# Side-chain swaps in an antibody Fv against a Pseudomonas DUF551 protein

The starting design is an antibody Fv that sits against strands and loops of a DUF551 domain-containing protein from Pseudomonas, using CDR-H1, CDR-H3 and CDR-L3.

Target sequence: MSQWIKCSDRLPGDELDGMMVIVAVQHCRRGLIAEADIWRKGKRKGSFDFWSKATHWQPLPAPPDADELEQQAQHQGKAVKP

Starting design: VH: QVQLQESGPGLVKPSETLSLTCTVSGFSDSDDKFHWVRQAPGKGLEWLGVIDYDGDAEYNTPFTSRLTISVDTSKNQFSLKLSSVTAADTAVYYCARQESPSDTHWGQGTLVTVSS VL: EIVLTQSPDFQSVTPKEKVTITCRASQSLGNRLHWYQQKPDQSPKLLIKHASTLESGIPSRFSGSGSGTDFTLTINSLEAEDAATYYCQQGLYRPWTFGQGTKLEIK

Backbone model:
């Protein structure tokens, strides 16, 4: 479920200050790209650290399910939880 | 190809303003960031600040009262002014073009000596 | 501000030996740590970006590893031209910060 948010509709909120997000940028040489960047609240208004002309953003995806990773480790013989 | 050329006086008197220009030739993206970094003789590298083509600048905290970075987009020039200089400001000054979060290209640097 | 601490400050090395330089960050950088080489009277030259990605034109004897707070630059089979000062650098957070440098000399 891809949830791109148009920067013209809504920028990241204060709770994401200093945190990584994913941005979409129309790059003049590389075409449409997706990159990680830091959101910064700033003094007057927020901005992305590098991709200041990003058109869309989304939060970082959640990591893989912890139970799934634990199960994979057990199959590799890394089994035992303390 | 994009080239960076630092220019300005090599000698500045104490208490005066150090003024440098970085001229960008060749193609440059409007997303590029331009940084100033300096290196005192025999010392490490010290980040001074950054500016983009919209004129949005950010400065390293020790320099906020003395440093101004500006852009003239009609000339593709980025400028540094450091006021009230002392001998401690003697350094090689680099401009650097950041074209992505990880890709940075440096100019050749220009030595500025602060001396009476 | 993120402090980068390199080790060692200085190393004298015989040609063809393996050299390891470390960089420790005061907080996690993920993989956003870069390595530069600087020879006397020259500007810094990017060697490794994102901890382990070799910059185009850099000899394969250079490699990088690590993530989070602990990073390593390795030179396999040192050559005389590798005598230089090496810096780690982070640009994930502003201000950009650099390690204090590691000077390599050839015995």
């Amino acid at each position: 479920m891809s949830q791109w948010i148009k920067c013209s509709d809504r920028l990241p909120g204060d709770e994401l200050d200093g945190m990584m997000v994913i941005v979409a940028v129309q790059h003049c040489r590389r075409g449409l790209i997706a990159e990680a960047d830091i959101w910064r609240k700033g003094k007057r208004k927020g901005s992305f650290d590098f991709w200041s002309k990003a058109t869309h953003w989304q939060p970082l995806p959640a990591p893989p399910d912890a139970d799934e990773l634990e199960q994979q480790a057990q199959h590799q013989g890394k089994a035992v939880k303390p | 190809q994009v080239q960076l050329q630092e220019s300005g006086p090599g000698l500045v008197k104490p208490s005066e303003t150090l003024s440098l220009t970085c001229t960008v030739s060749g193609f440059s993206d409007s997303d590029d960031k331009f940084h100033w970094v300096r290196q005192a003789p025999g010392k490490g590298l010290e980040w001074l600040g950054v500016i983009d083509y919209d004129g949005d600048a950010e400065y390293n905290t020790p320099f906020t009262s003395r440093l101004t970075i500006s852009v003239d987009t009609s000339k593709n020039q980025f400028s540094l002014k450091l006021s009230s200089v002392t001998a401690a400001d003697t350094a090689v000054y680099y401009c650097a073009r950041q074209e992505s979060p990880s890709d940075t290209h440096w100019g050749q640097g220009t030595l500025v000596t602060v001396s009476s | 501000e993120i402090v980068l601490t390199q080790s060692p400050d200085f190393q004298s090395v015989t040609p063809k030996e393996k050299v390891t330089i470390t960089c420790r960050a005061s907080q996690s950088l993920g993989n956003r740590l870069h390595w530069y080489q600087q020879k006397p009277d020259q500007s810094p030259k990017l060697l490794i970006k994102h901890a382990s990605t070799l910059e185009s034109g850099i000899p394969s004897r250079f490699s990088g590893s690590g993530s989070g707070t602990d990073f390593t630059l390795t030179i396999n089979s040192l050559e005389a031209e590798d005598a230089a000062t090496y810096y780690c650098q982070q640009g994930l957070y502003r201000p950009w910060t650099f390690g204090q440098g590691t000077k390599l000399e050839i015995k």

Numbering is sequential along each chain. Binder residues are always marked heavy or light, and all others belong to the target.

Heavy D31, K33, Q98 and P101 gather around the target loop running from F50 to K53. Heavy F27 rests against C28 and R29, and heavy D29 forms a salt bridge with R29. Light L92 meets I38 and R40, while light R94 pairs with D49. All structures and outcomes described here are model predictions, untested by experiment. Each design is compared with the reference, the best design so far, which is initially the starting one.

## 1. Heavy positions 30 and 101

The variant with heavy S to Q at position 30 and heavy P to E at position 101 behaves in the model as a compromised binder. Heavy S30 only grazes K53, whereas heavy P101 lies against F50 and W51. A carboxylate may suit those aromatic rings poorly, but the design has no reliable pose and the swaps cannot be judged separately. Neither is kept.

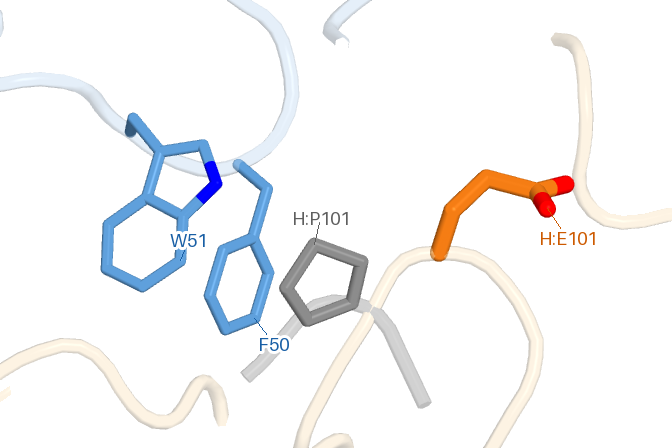
Heavy P to E at position 101, with the old side chain gray, the new one orange, and target F50 and W51 blue. Dashes in these pictures mark polar contacts in a single prediction; only those that persist from model to model count as bonds in the text.

## 2. Heavy position 98

Under heavy Q to Y at position 98, predicted binding is worse. The glutamine lies against F50, and the tyrosine design cannot be placed with confidence. Although aromatic rings often pair well, there may be too little room for another here. Glutamine stays.

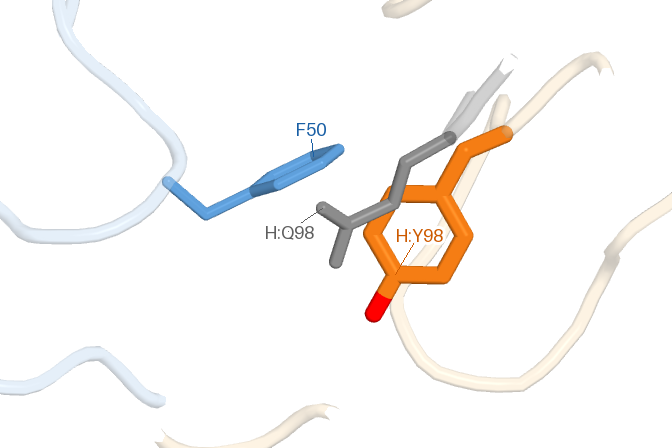
Heavy Q to Y at position 98, beside target F50.

## 3. Light position 94

If light R to H at position 94 is engineered in, the target is expected to find the Fv an essentially unchanged partner. The arginine forms a salt bridge with D49 and a hydrogen bond to its backbone. A shorter, mostly neutral histidine seems unlikely to reproduce both, and with its pose uncertain, the tie is unexplained. The reference keeps arginine.

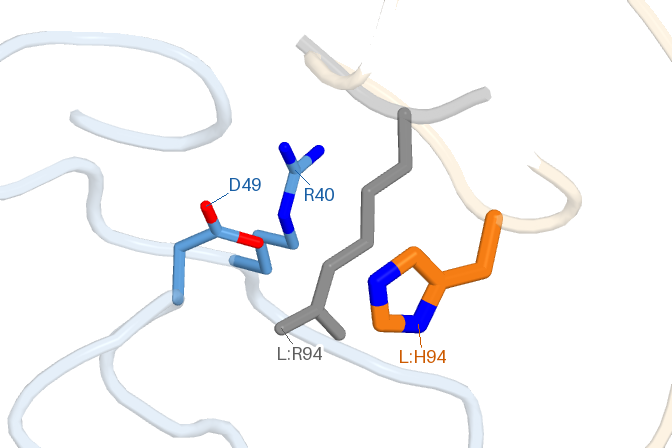
Light R to H at position 94, with target R40 and D49.

## 4. Light position 30

What is modeled here is light G to Y at position 30, and it appears to enhance binding. Glycine makes no steady contact, while tyrosine just reaches M19. The ring may begin to cover a nonpolar surface, though so faint a contact is only a partial explanation. This design becomes the reference.

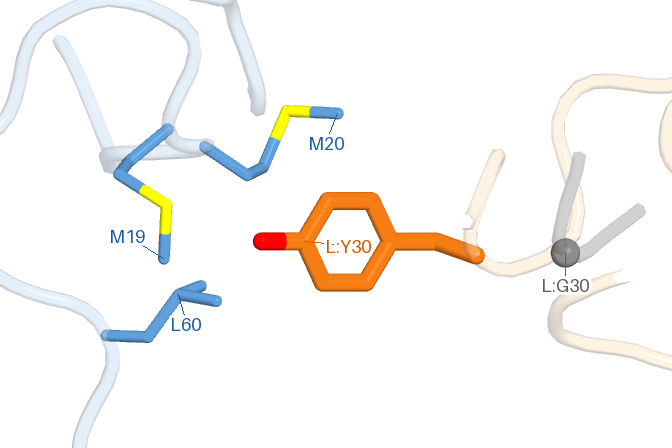
Light G to Y at position 30, with target M19, M20 and L60.

## 5. Heavy position 100

For heavy S to P at position 100, the model predicts greatly impaired binding. Serine only brushes F50, and no dependable pose emerges with proline. Because proline restricts the backbone and removes an amide hydrogen, it may distort CDR-H3 next to heavy P101. The swap is dropped.

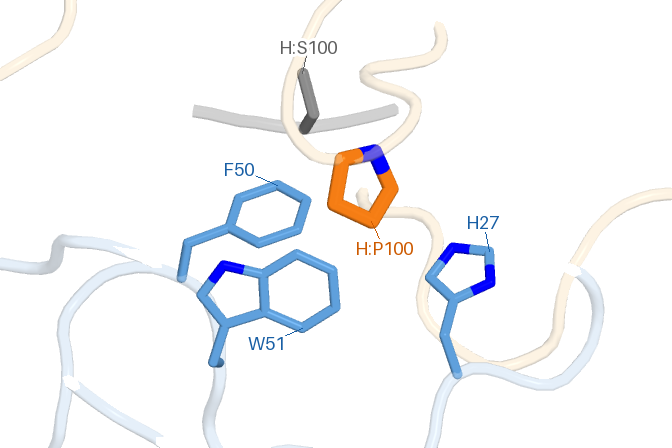
Heavy S to P at position 100, with target H27, F50 and W51.

## 6. Heavy position 101

The variant with heavy P to I at position 101 is computed to be a poorer binder. Proline rests on F50, but isoleucine lies against M20, D37 and I38, and heavy K33 loses its hydrogen bond to S52. The new contacts apparently do not repay a looser hold on the F50 loop, so proline stays.

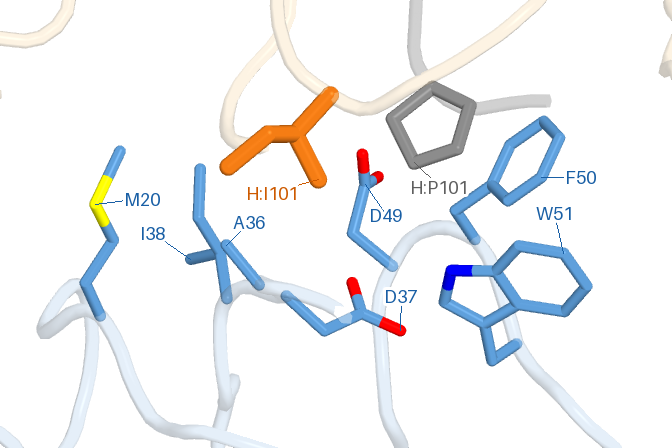
Heavy P to I at position 101, with target residues including M20, D37, I38 and F50.

## 7. Heavy position 31

Under heavy D to G at position 31, modeled binding is worse. Aspartate sits against W51, while the glycine design has no trustworthy placement. Removing the side chain probably sacrifices that contact and may make CDR-H1 more flexible. The reference stands.

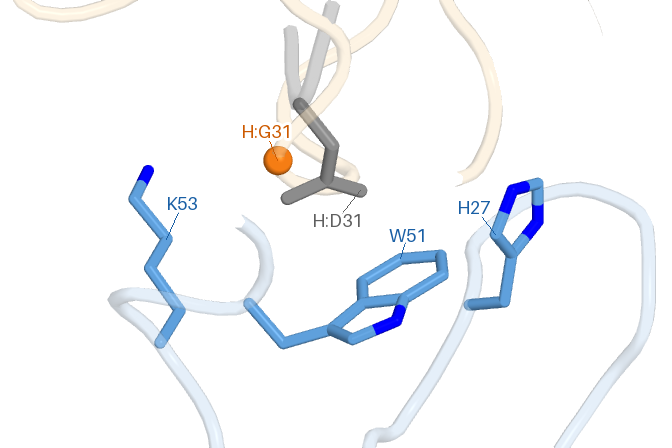
Heavy D to G at position 31, with target H27, W51 and K53.

## 8. Heavy position 99 and light position 96

If heavy E to M at position 99 and light W to R at position 96 are introduced, the target is predicted to find the Fv a tighter partner. Heavy position 99 skims F50 both before and after. Light W96 has no steady contact, whereas arginine forms a salt bridge with D49, despite approaching the positive R40. That bridge is a plausible cause, but removing the glutamate's charge may also help. Both swaps enter the reference.

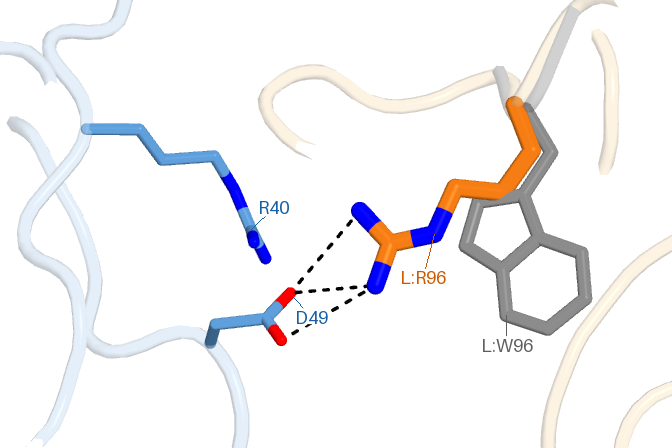
Light W to R at position 96, with target R40 and D49 and the old binder overlaid on the new pose.

## 9. Heavy position 98 and light position 96

Modeled next are heavy Q to K at position 98 and light R to L at position 96, which together appear to impair binding severely. In the reference, heavy Q98 touches F50 and hydrogen-bonds to D49, which also pairs with light R96. Leucine cannot form that salt bridge, and lysine may fit the glutamine's site poorly. The pose is unresolved and neither swap is isolated. Both are discarded.

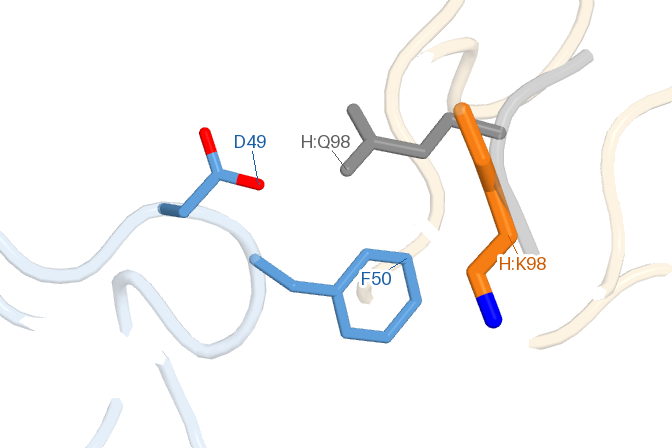
Heavy Q to K at position 98, with target D49 and F50 and the variant overlaid on the earlier pose.

## 10. Heavy position 31

The model's output for heavy D to V at position 31 is impaired binding. Aspartate now contacts both F50 and W51. Valine retains only F50, and heavy F27 loses contact with R29. As with glycine, the aspartate's shape or polarity seems to be missed, even beside aromatic residues. The reference is unchanged.

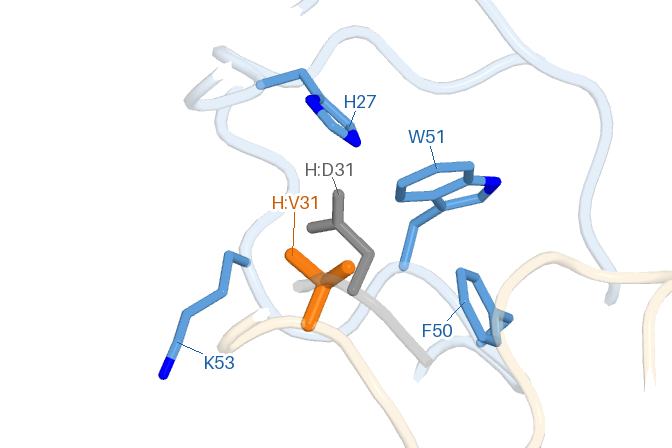
Heavy D to V at position 31, with target H27, F50, W51 and K53.

## 11. Light position 92

The variant with light L to W at position 92 behaves as a weaker binder in the prediction. Leucine lies against G18 and R40 in this reference, while tryptophan meets M20 and I38. Those nonpolar partners look suitable, so the contacts alone do not explain the loss, though the bulky ring may shift how the Fv sits. Leucine is retained.

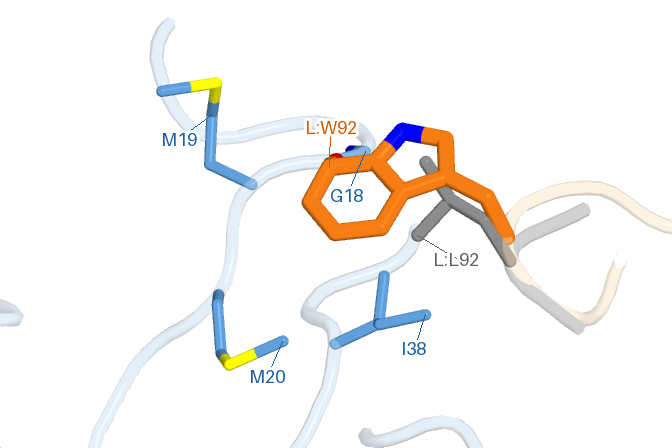
Light L to W at position 92, with target G18, M19, M20 and I38 and the old binder overlaid on the new pose.

## 12. Light position 93

Under light Y to R at position 93, predicted binding is far better. Tyrosine touches D17 and hydrogen-bonds to it, whereas arginine forms a salt bridge with that acid. Light Y30 gains contact with I38 and a hydrogen bond to the M20 backbone, and heavy P101 reaches E35, although heavy F27 leaves R29. The charge pair plausibly anchors the light chain and lets neighboring contacts settle. This design becomes the reference.

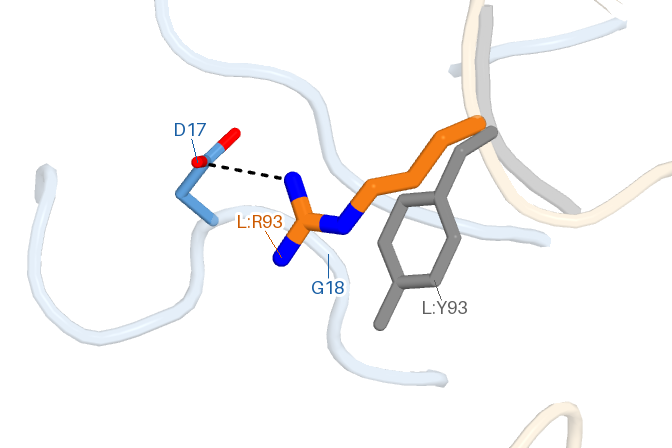
Light Y to R at position 93, with target D17 and G18 and the old binder overlaid on the new pose.

## 13. Heavy position 29

If heavy D to F at position 29 is built in, the Fv is predicted to remain about as tight a partner. A salt bridge with R29 gives way to ring packing against C28 and R29, and the two interactions seem to be of similar value. The reference keeps aspartate.

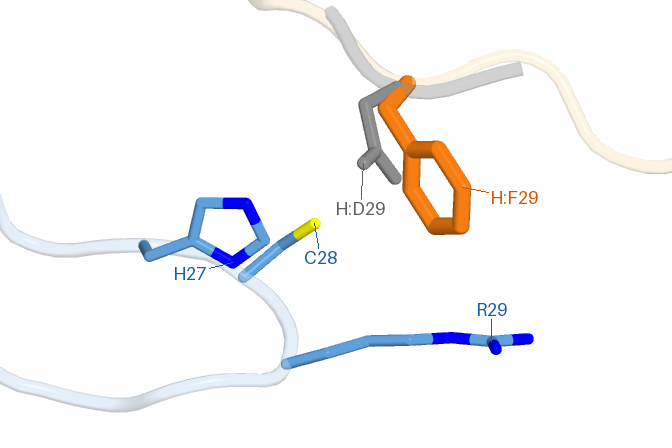
Heavy D to F at position 29, with target H27, C28 and R29.

## 14. Heavy position 101

Heavy P to I at position 101 is modeled again, on the current reference, and it appears to impair binding greatly. Contacts with E35, F50 and W51 are exchanged for A36 and D37. Some contacts form elsewhere, but light Y30 loses I38, and light Y30 and light R32 lose their hydrogen bonds to the target backbone. The penalty may exceed that in design 6 because there is now more light-chain contact to disturb. Proline stays.

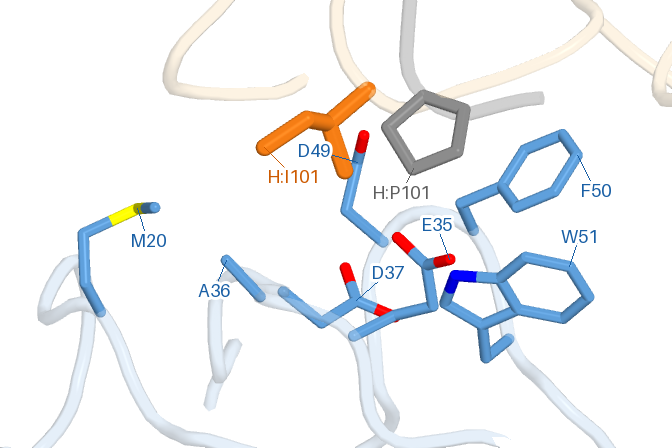
Heavy P to I at position 101, with target residues including E35, A36, D37, F50 and W51.

## 15. Heavy position 32 and light position 30

For heavy D to R at position 32 with light Y to I at position 30, the model returns much weaker binding. Heavy position 32 only grazes F50 in either form. Light Y30 covers M19, M20 and I38 and bonds to the M20 backbone, while isoleucine reaches only G18. Heavy K33 also loses its bond to the F50 backbone, and heavy E58 its salt bridge with R40. Losing the tyrosine probably matters, but the charge reversal could contribute. Neither swap is kept.

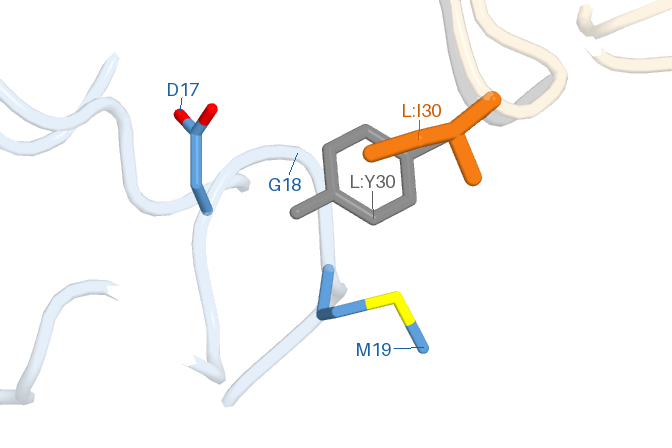
Light Y to I at position 30, with target D17, G18 and M19 and the old binder overlaid on the new pose.

## 16. Heavy position 31

The variant with heavy D to P at position 31 behaves in the model as a badly compromised binder. Proline touches F50 and W51, as aspartate does. However, heavy P101 trades E35 and W51 for D37 and I38, and heavy E58 loses its bridge to R40. A constrained CDR-H1 backbone may displace the other loops. The swap is rejected.

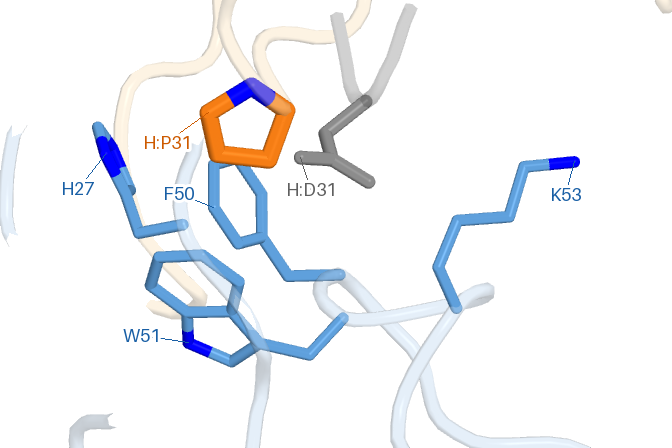
Heavy D to P at position 31, with target H27, F50, W51 and K53.

## 17. Light position 92

Under light L to N at position 92, computed binding is far worse. Leucine now rests on I38, while asparagine merely brushes G18 and I38. Light R32 gains contact with I38, but light Y30 loses both I38 and its bond to M20, and heavy P101 loses E35. A polar amide seems unable to support this nonpolar cluster. Leucine stays.

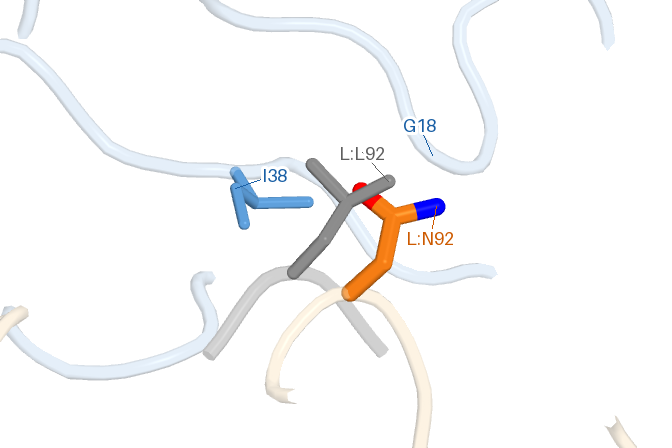
Light L to N at position 92, with target G18 and I38.

## The resulting design and what the target favors

The best design overall is design 12, predicted to bind far better than the start and modeled with a confident interface. It carries heavy E to M at position 99 and three light-chain swaps: G to Y at position 30, Y to R at position 93 and W to R at position 96.

Final design: VH: QVQLQESGPGLVKPSETLSLTCTVSGFSDSDDKFHWVRQAPGKGLEWLGVIDYDGDAEYNTPFTSRLTISVDTSKNQFSLKLSSVTAADTAVYYCARQMSPSDTHWGQGTLVTVSS VL: EIVLTQSPDFQSVTPKEKVTITCRASQSLYNRLHWYQQKPDQSPKLLIKHASTLESGIPSRFSGSGSGTDFTLTINSLEAEDAATYYCQQGLRRPRTFGQGTKLEIK

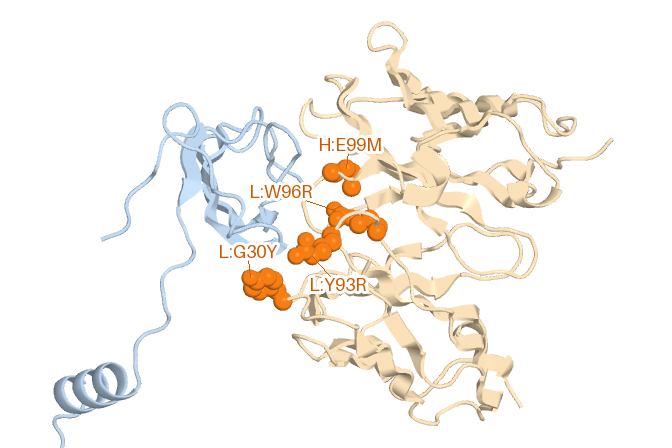
The final complex, with the target pale blue, the binder pale orange and the side chains that differ from the start as orange spheres.

The predictions favor positive CDR-L3 side chains facing the target's acids: light R93 for D17, and light R96 for D49, although the latter's benefit is seen only alongside heavy M99. Light R94 also pairs with D49, but histidine there fares similarly. Conversely, heavy D54 and heavy E58 pair with K53 and R40, though no swap probes them.

The nonpolar surface of M19, M20 and I38 favors tyrosine at light position 30, which can both pack and hydrogen-bond. Beside it, light position 92 favors a medium-sized aliphatic leucine over bulky tryptophan or polar asparagine.

Around F50 and W51, the predictions favor preserving the existing fit of heavy D31, K33, Q98, S100 and P101, while heavy position 29 accepts either an acid or an aromatic ring against R29. They disfavor glycine, valine or proline at heavy position 31, tyrosine at heavy position 98, proline at heavy position 100 and isoleucine at heavy position 101. In these designs, contacts gained elsewhere do not make up for drawing heavy P101 away from the target's aromatic pair.